A glutamate on a helix stands out in the binding site, placing a negative charge right beside a hydrophobic patch. It belongs to the target, a DUF6894 family protein from the Sinorhizobium/Ensifer group.

Target sequence: MRRYLFNIYAAGVVSRDEVGRKYPSDGPAVAYGQRIVDELTKDDDYRDAVIDVITASGRLVARLISSEAPLVYHVGQPTRQVSLH

Starting nanobody: EVQLVESGGGVVQPGGSLRLSCAASGFFFRISPLYWYRQAAGIERELIASIFLGEDINYVDSVKGRFTISRDNSENTMYLQMNSLRAEDTGLYYCARPESVLSTDPDDLAYWGQGTLVTVSS

A model of the two together, with the target as the first chain:
């Protein structure tokens, strides 16, 4: 079990997670973060919200945006989230 | 600024119903864990219901089947529908949220409303 922190960046506000949650691996932690950002961005005021999933040791696991974010097409496939490993 | 305001309390007969409201502002309402507590005279506050992200709802056994927690994210309002009320349900009812907006630890509750009084009189 590892502790993961979920920092929220929305509408010029930063909410740092000082408690976190324990998951057995990165996958479940990213899934939880994706649920949070998808729910938060249903509020029009927070449609640009970003969530950083970070291990307690400081490793940035993923930077998440809404899975329903408007697509901005470039040559290649658009992505709805960014994982940094 | 975080604000929580309860309403809908009153006097009812045993077996009656009330619907409590918790109007919220000043935080990420849609994703915040939210709680209902009650306090009878002379005792500590008791957790009775919670609603977490994804409609993860929990009740204390004494209210299961009688109380229903819900929220309306478009109105930034949480509700407690109370049916089949009993004398032991009498008390002040509070809504609360944690200091950290994502915390599900009830020891982290830091923002409380002023309470709404429910009296179930025989």
């Amino acid at each position: 079990m590892r502790r993961y922190l979920f920092n929220i960046y929305a509408a010029g506000v930063v909410s740092r997670d000082e408690v976190g949650r324990k998951y057995p691996s990165d996958g479940p932690a990213v899934a939880y973060g994706q649920r949070i950002v998808d729910e938060l961005t249903k509020d029009d005021d927070y449609r640009d919200a970003v969530i950083d999933v970070i291990t307690a040791s400081g490793r940035l696991v993923a930077r998440l945006i809404s899975s329903e974010a408007p697509l901005v097409y470039h040559v290649g496939q658009p992505t709805r989230q960014v994982s940094l490993h | 600024e975080v604000q929580l305001v309860e309403s809908g309390g009153g006097v009812v007969q045993p077996g009656g119903s009330l619907r409590l409201s918790c109007a919220a502002s000043g935080f990420f309402f849609r994703i915040s864990p939210l709680y209902w507590y009650r306090q009878a005279a002379g005792i500590e506050r008791e957790l009775i219901a919670s609603i977490f992200l994804g409609e993860d709802i929990n009740y204390v056994d004494s209210v299961k089947g009688r109380f229903t927690i819900s929220r309306d994210n478009s109105e930034n309002t949480m509700y407690l529908q109370m049916n089949s009320l009993r004398a032991e349900d009498t008390g002040l009812y509070y809504c609360a949220r944690p200091e950290s907006v994502l915390s599900t630890d009830p020891d982290d509750l830091a923002y409380w409303g002023q309470g709404t009084l429910v009296t179930v009189s025989s």

None of these binders has been made or assayed; all structures and outcomes are computed. Numbering is sequential along each chain, not by an antibody scheme. Substitutions are always in the binder and are made on the current lead, the best design so far.

## Mutant 1: R30Y, L102M

In CDR1, R30 forms a salt bridge with target E39; in CDR3, L102 rests against target F6, I8 and I36. The variant is dropped, with far worse predicted binding. No reliable complex emerges, so neither substitution can be singled out.

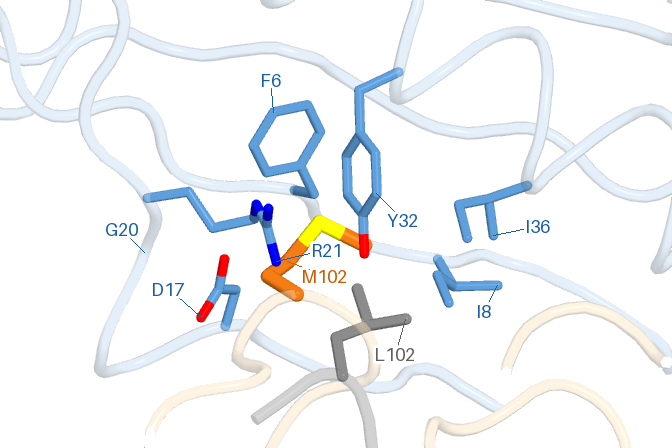
L102M near target F6, I8 and I36, with the old side chain gray, the new one orange and target residues blue. The close-ups each come from a single predicted structure, whose polar contacts are dashed; the description keeps to bonds found in a majority of the models.

## Mutant 2: R30Q, S103M

Besides its salt bridge, R30 touches target L40 and K42, while S103 grazes target V19. Relative to the current lead, the pair is predicted to disfavor complex formation. Q30 hydrogen-bonds to target D43 and M103 meets V19, apparently too little to replace the charge pair.

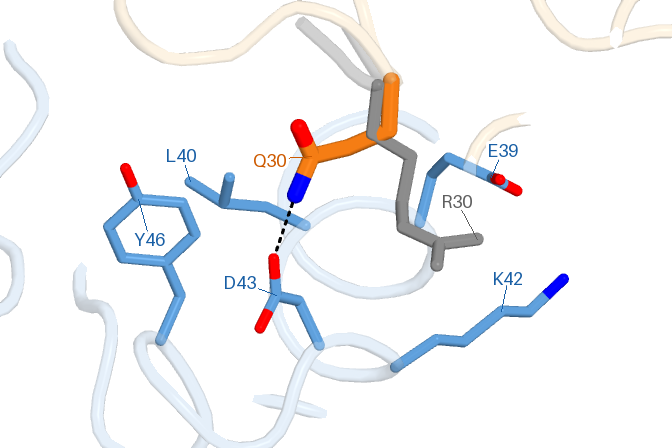
R30Q beside target E39, L40, D43 and Y46.

## Mutant 3: L102T, T104D

L102 occupies the hydrophobic patch, and T104 only brushes target R21. For predicted binding, these substitutions are beneficial, and both are carried forward. T102 retains target F6 and hydrogen-bonds to target D17, adding a backbone hydrogen bond with R21, against which D104 now lies. Polar residues probably suit this charged border of the patch.

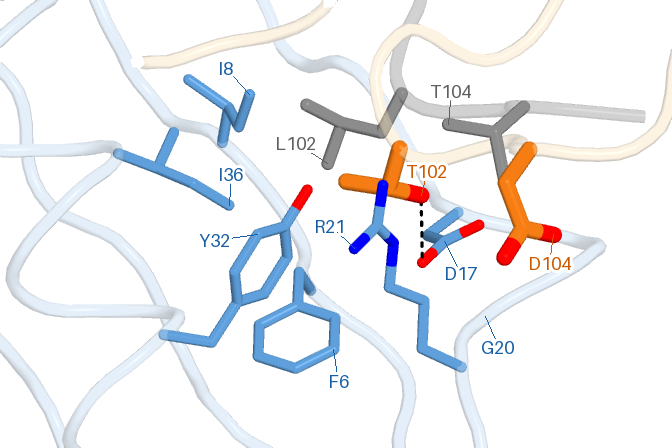
L102T and T104D with target F6, D17 and R21.

## Mutant 4: F28R, S100T, V101I

F28 of CDR1 sits among target I8, A10, L40 and Y46; S100 hydrogen-bonds to target D17, and V101 skims I8. The variant is expected to bind far worse and is discarded. Its placement is uncertain, but arginine plausibly fits poorly in such nonpolar surroundings.

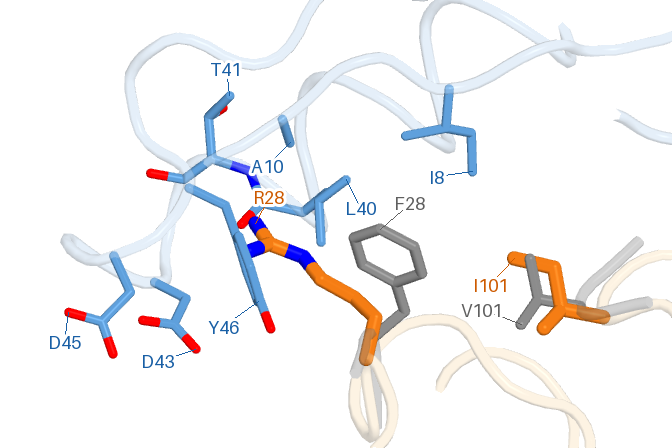
F28R and V101I laid onto the earlier design's pose, near target I8, L40 and Y46.

## Mutant 5: F28V, I31H

F28 and I31 share target L40, and I31 also touches target I36 and E39. The modelled pair strongly disfavors complex formation. There is no dependable structure, though a smaller residue and a more polar one could both weaken hydrophobic packing.

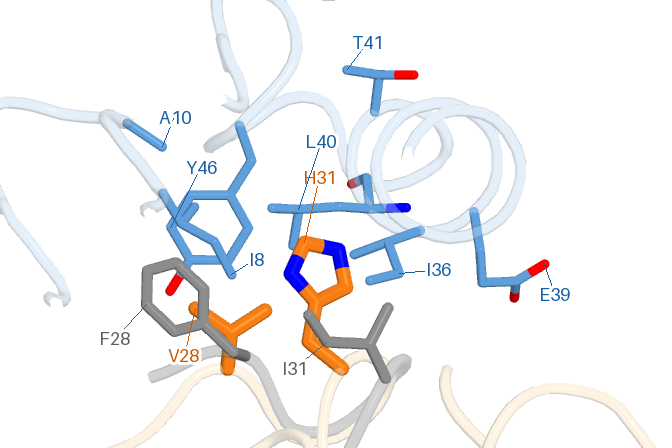
I31H and F28V laid onto the earlier design's pose, near target I8, I36 and L40.

## Mutant 6: R30Y, G54A

R30 pairs with target E39, while G54 of CDR2 just reaches target R35. The predicted effect on binding is highly detrimental. Y30 lies against target E39, L40, D43 and Y46, and A54 has no lasting contact. Aromatic packing seems a poor replacement for the salt bridge.

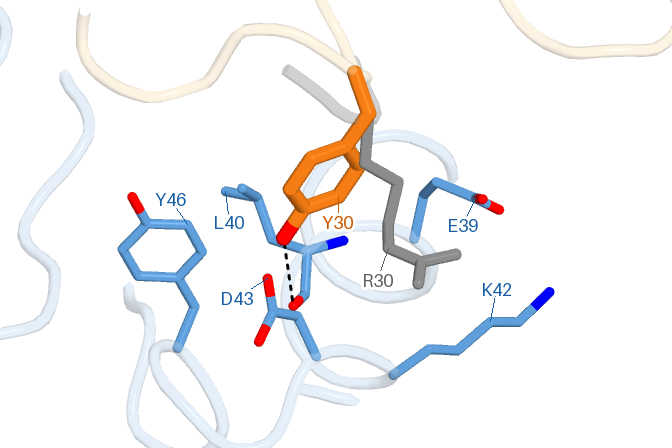
R30Y among target E39, L40, D43 and Y46.

## Mutant 7: T102S, S103F

T102 touches target F6 and bonds to target D17; S103 grazes target V19. With weaker computed binding, this variant is dropped. S102 keeps the D17 bond but leaves F6, and F103 still scarcely reaches V19. Threonine's methyl group may supply packing that serine cannot.

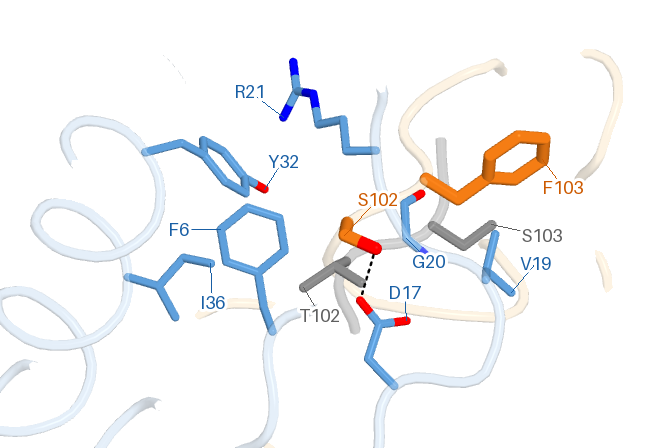
T102S and S103F near target F6, D17 and V19.

## Mutant 8: F28P, T102F

F28 covers target I8, A10, L40 and Y46, and T102 bonds to target D17. Compared with the current lead, the mutant is predicted to form the complex far less readily. P28 retains only Y46, while F102 spreads over the hydrophobic patch but loses the hydrogen bond. Either loss could be responsible.

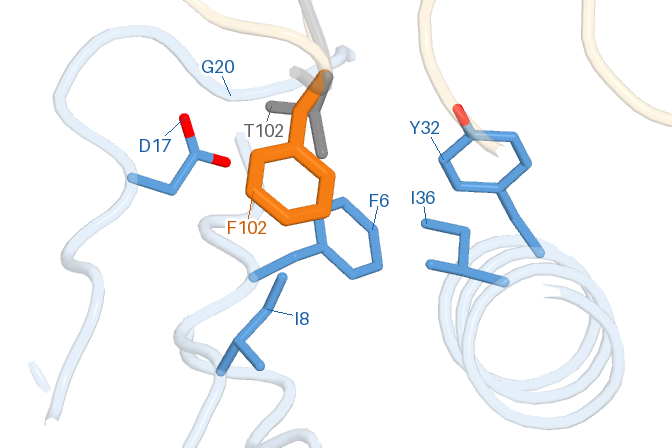
T102F against target F6, I8, D17 and I36.

## Mutant 9: P33S, E99R

Neither P33 in CDR1 nor E99 in CDR3 touches the target consistently. The pair benefits predicted binding and enters the current lead. S33 makes no steady contact, but R99 and binder D108 now meet target V19, and T102 gains a backbone hydrogen bond with target Y32. CDR3 may be better seated, through either substitution.

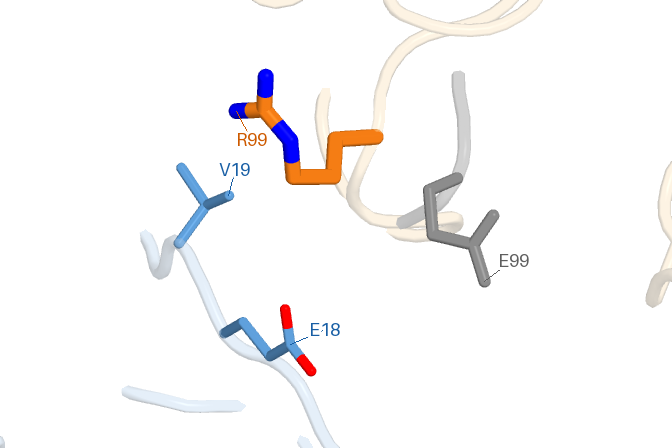
E99R beside target E18 and V19.

## Mutant 10: F28L, L53Y

F28 now also reaches target V13 and S15, while L53 of CDR2 lies along target R35, I36 and E39. The variant is set aside, its predicted binding much poorer. Y53 keeps the same partners, but L28 loses target A10, V13 and S15, and T102 loses its packing and its bond to target D17. Leucine seems too small to span the patch, though the tyrosine may contribute.

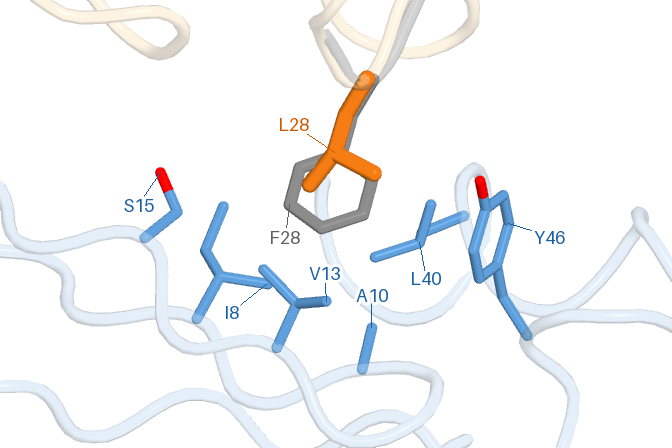
F28L among target I8, A10, V13, S15, L40 and Y46.

## Mutant 11: R30W, T102F

R30 and T102 make polar bonds to target E39 and D17, respectively. The substitutions are computed to disfavor the complex strongly. No credible binding mode results, perhaps because bulky rings replace the partners of both carboxylates.

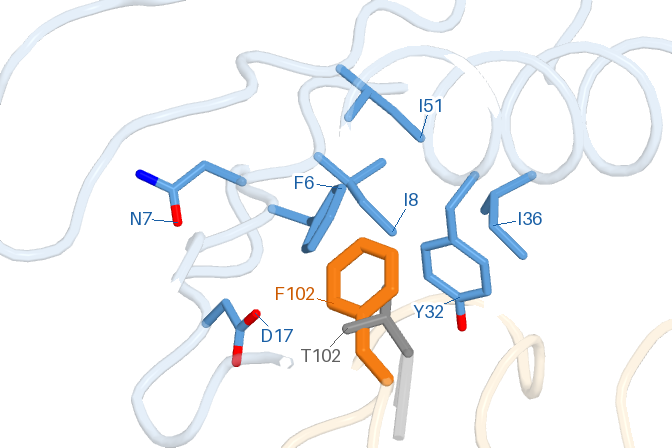
T102F near target F6, D17, Y32 and I36.

## Mutant 12: R30K, L53I

R30 bridges to target E39, and L53 lies on the same target helix. For modelled binding, the pair is very detrimental. K30 bonds to the E39 backbone without a salt bridge; I53 keeps its packing and adds a backbone hydrogen bond with target R35. Arginine's reach and shape may matter beyond its charge.

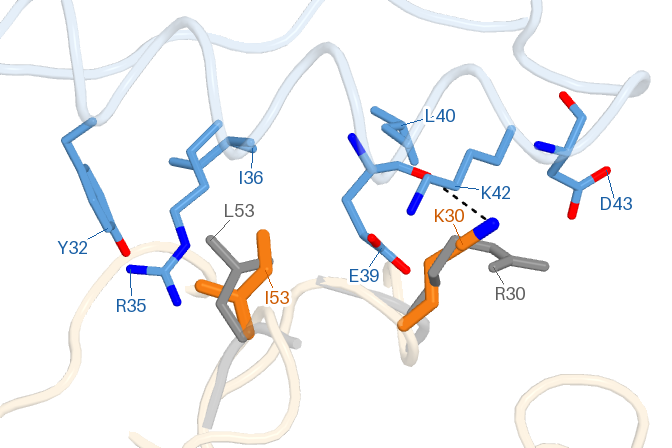
R30K and L53I along target R35, I36, E39 and L40.

## Mutant 13: S32A, F52L, G54E

Binder S32, F52 and G54 have no stable target contacts in the current lead. This variant is kept, as it is predicted to bind better. A32 and L52 remain without partners, whereas E54 forms a salt bridge with target R35. That pairing is the likeliest explanation, although it is not tested alone.

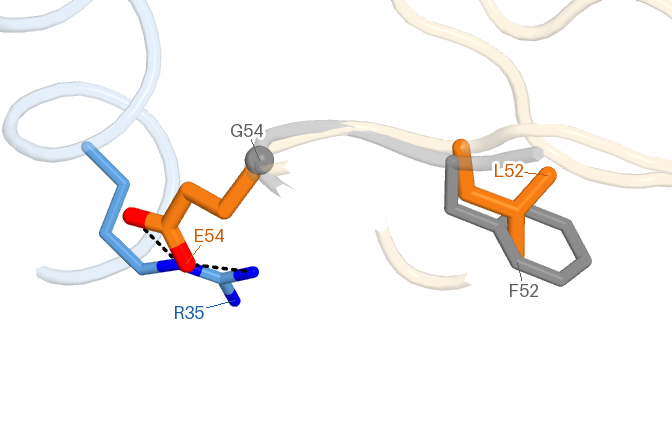
G54E and F52L with target R35.

## Mutant 14: R30K, T102F, D104W

R30 pairs with target E39, T102 bonds to target D17, and D104 by now forms a salt bridge with target R21. Against the current lead, predicted complex formation is much less favorable. The binder cannot be placed reliably, possibly because polar anchors in both CDR1 and CDR3 change together.

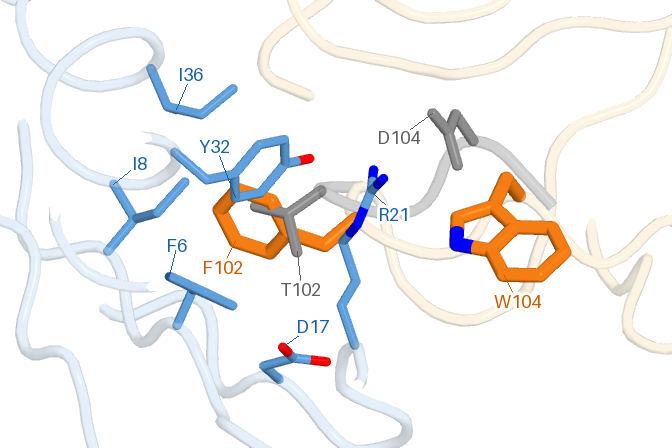
T102F and D104W near target F6, D17 and R21.

## Mutant 15: R30L, R99E

R30 contacts target E39 and K42, and R99 leans on target V19. The expected effect on binding is detrimental. L30 shifts to target L40 and Y46, E99 still touches V19, and T102 leaves target I36. The missing salt bridge is a plausible cause, as is returning an acid near target E18.

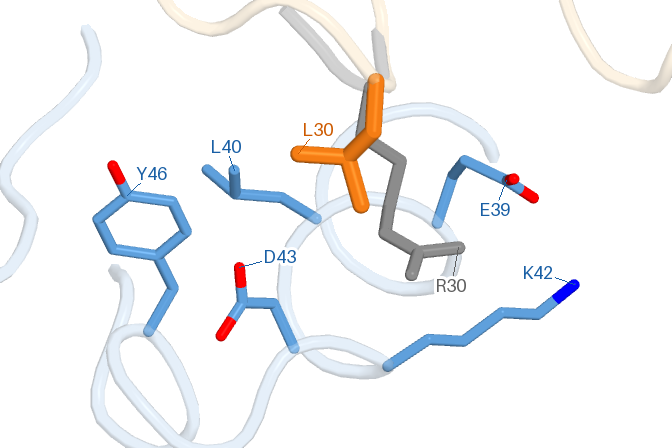
R30L near target E39, L40, K42 and Y46.

## Mutant 16: N58E, D104V

N58 in CDR2 has no regular partner, while D104 pairs with target R21. The variant binds worse in the prediction and is dropped. E58 finds no partner either, and V104 touches R21 without complementing its charge, which probably explains the decline.

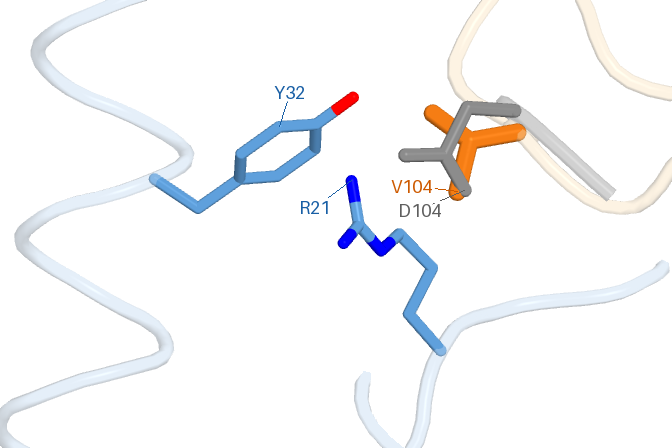
D104V beside target R21 and Y32.

## Mutant 17: F28W, R30N

F28 spans the patch around target I8 and L40, and R30 bridges to target E39. Together the substitutions are predicted to hinder complex formation severely. W28 preserves the phenylalanine's contacts, but N30 only bonds to the E39 backbone. This points toward position 30 without clearing tryptophan.

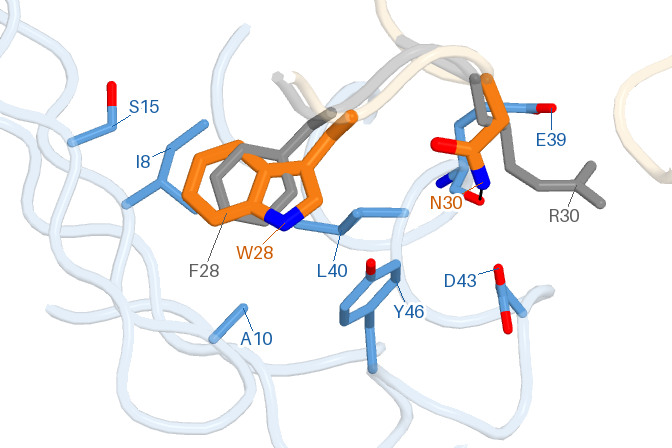
F28W and R30N with target I8, E39, L40 and Y46.

## Mutant 18: E54D, D104T

E54 and D104 form salt bridges with target R35 and R21, respectively. As far as predicted binding goes, the pair is detrimental. The shorter D54 keeps its bridge but sits near the like charge of target E39, T104 trades its bridge for a hydrogen bond, and T102 leaves target I36. Both repulsion and weaker attraction may contribute.

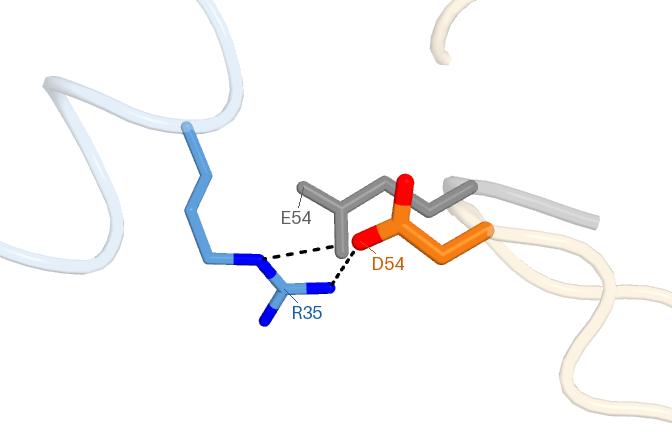
E54D beside target R35.

## What the target wants

The best design is mutant 13, which carries S32A, P33S, F52L, G54E, E99R, L102T and T104D. Its interface is modelled with confidence, and its predicted binding is far better than that of the start.

Final sequence: EVQLVESGGGVVQPGGSLRLSCAASGFFFRIASLYWYRQAAGIERELIASILLEEDINYVDSVKGRFTISRDNSENTMYLQMNSLRAEDTGLYYCARPRSVTSDDPDDLAYWGQGTLVTVSS

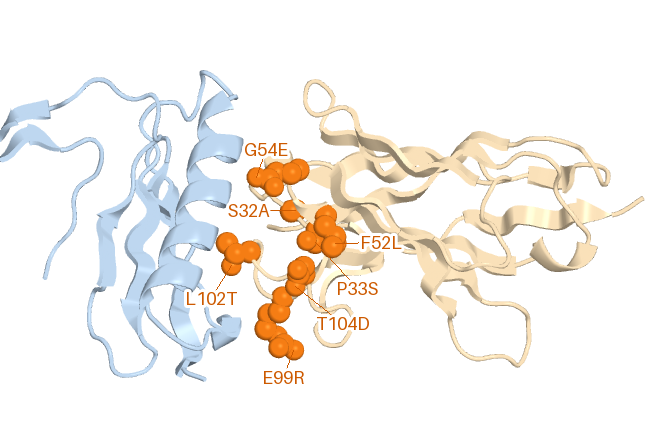
The final complex, with the target pale blue, the binder pale orange and side chains that differ from the start as orange spheres.

The predictions favor a hydrophobic center bordered by matched charges, although no substitution is tested alone. Binder F28 covers the patch around target I8, L40 and Y46, while binder I31 and L53 lie along the helix. Around them, the preferred residues are arginine at 30 for target E39, glutamate at 54 for target R35 and aspartate at 104 for target R21. In CDR3, the small hydroxyl-bearing S100 and T102 hydrogen-bond to target D17, T102 also packs against target F6 and I36, and R99 and D108 rest on target V19.

The same predictions argue against shrinking or charging position 28, placing phenylalanine or serine at 102, and neutralizing 104. Most consistently, they disfavor replacing R30, even with lysine.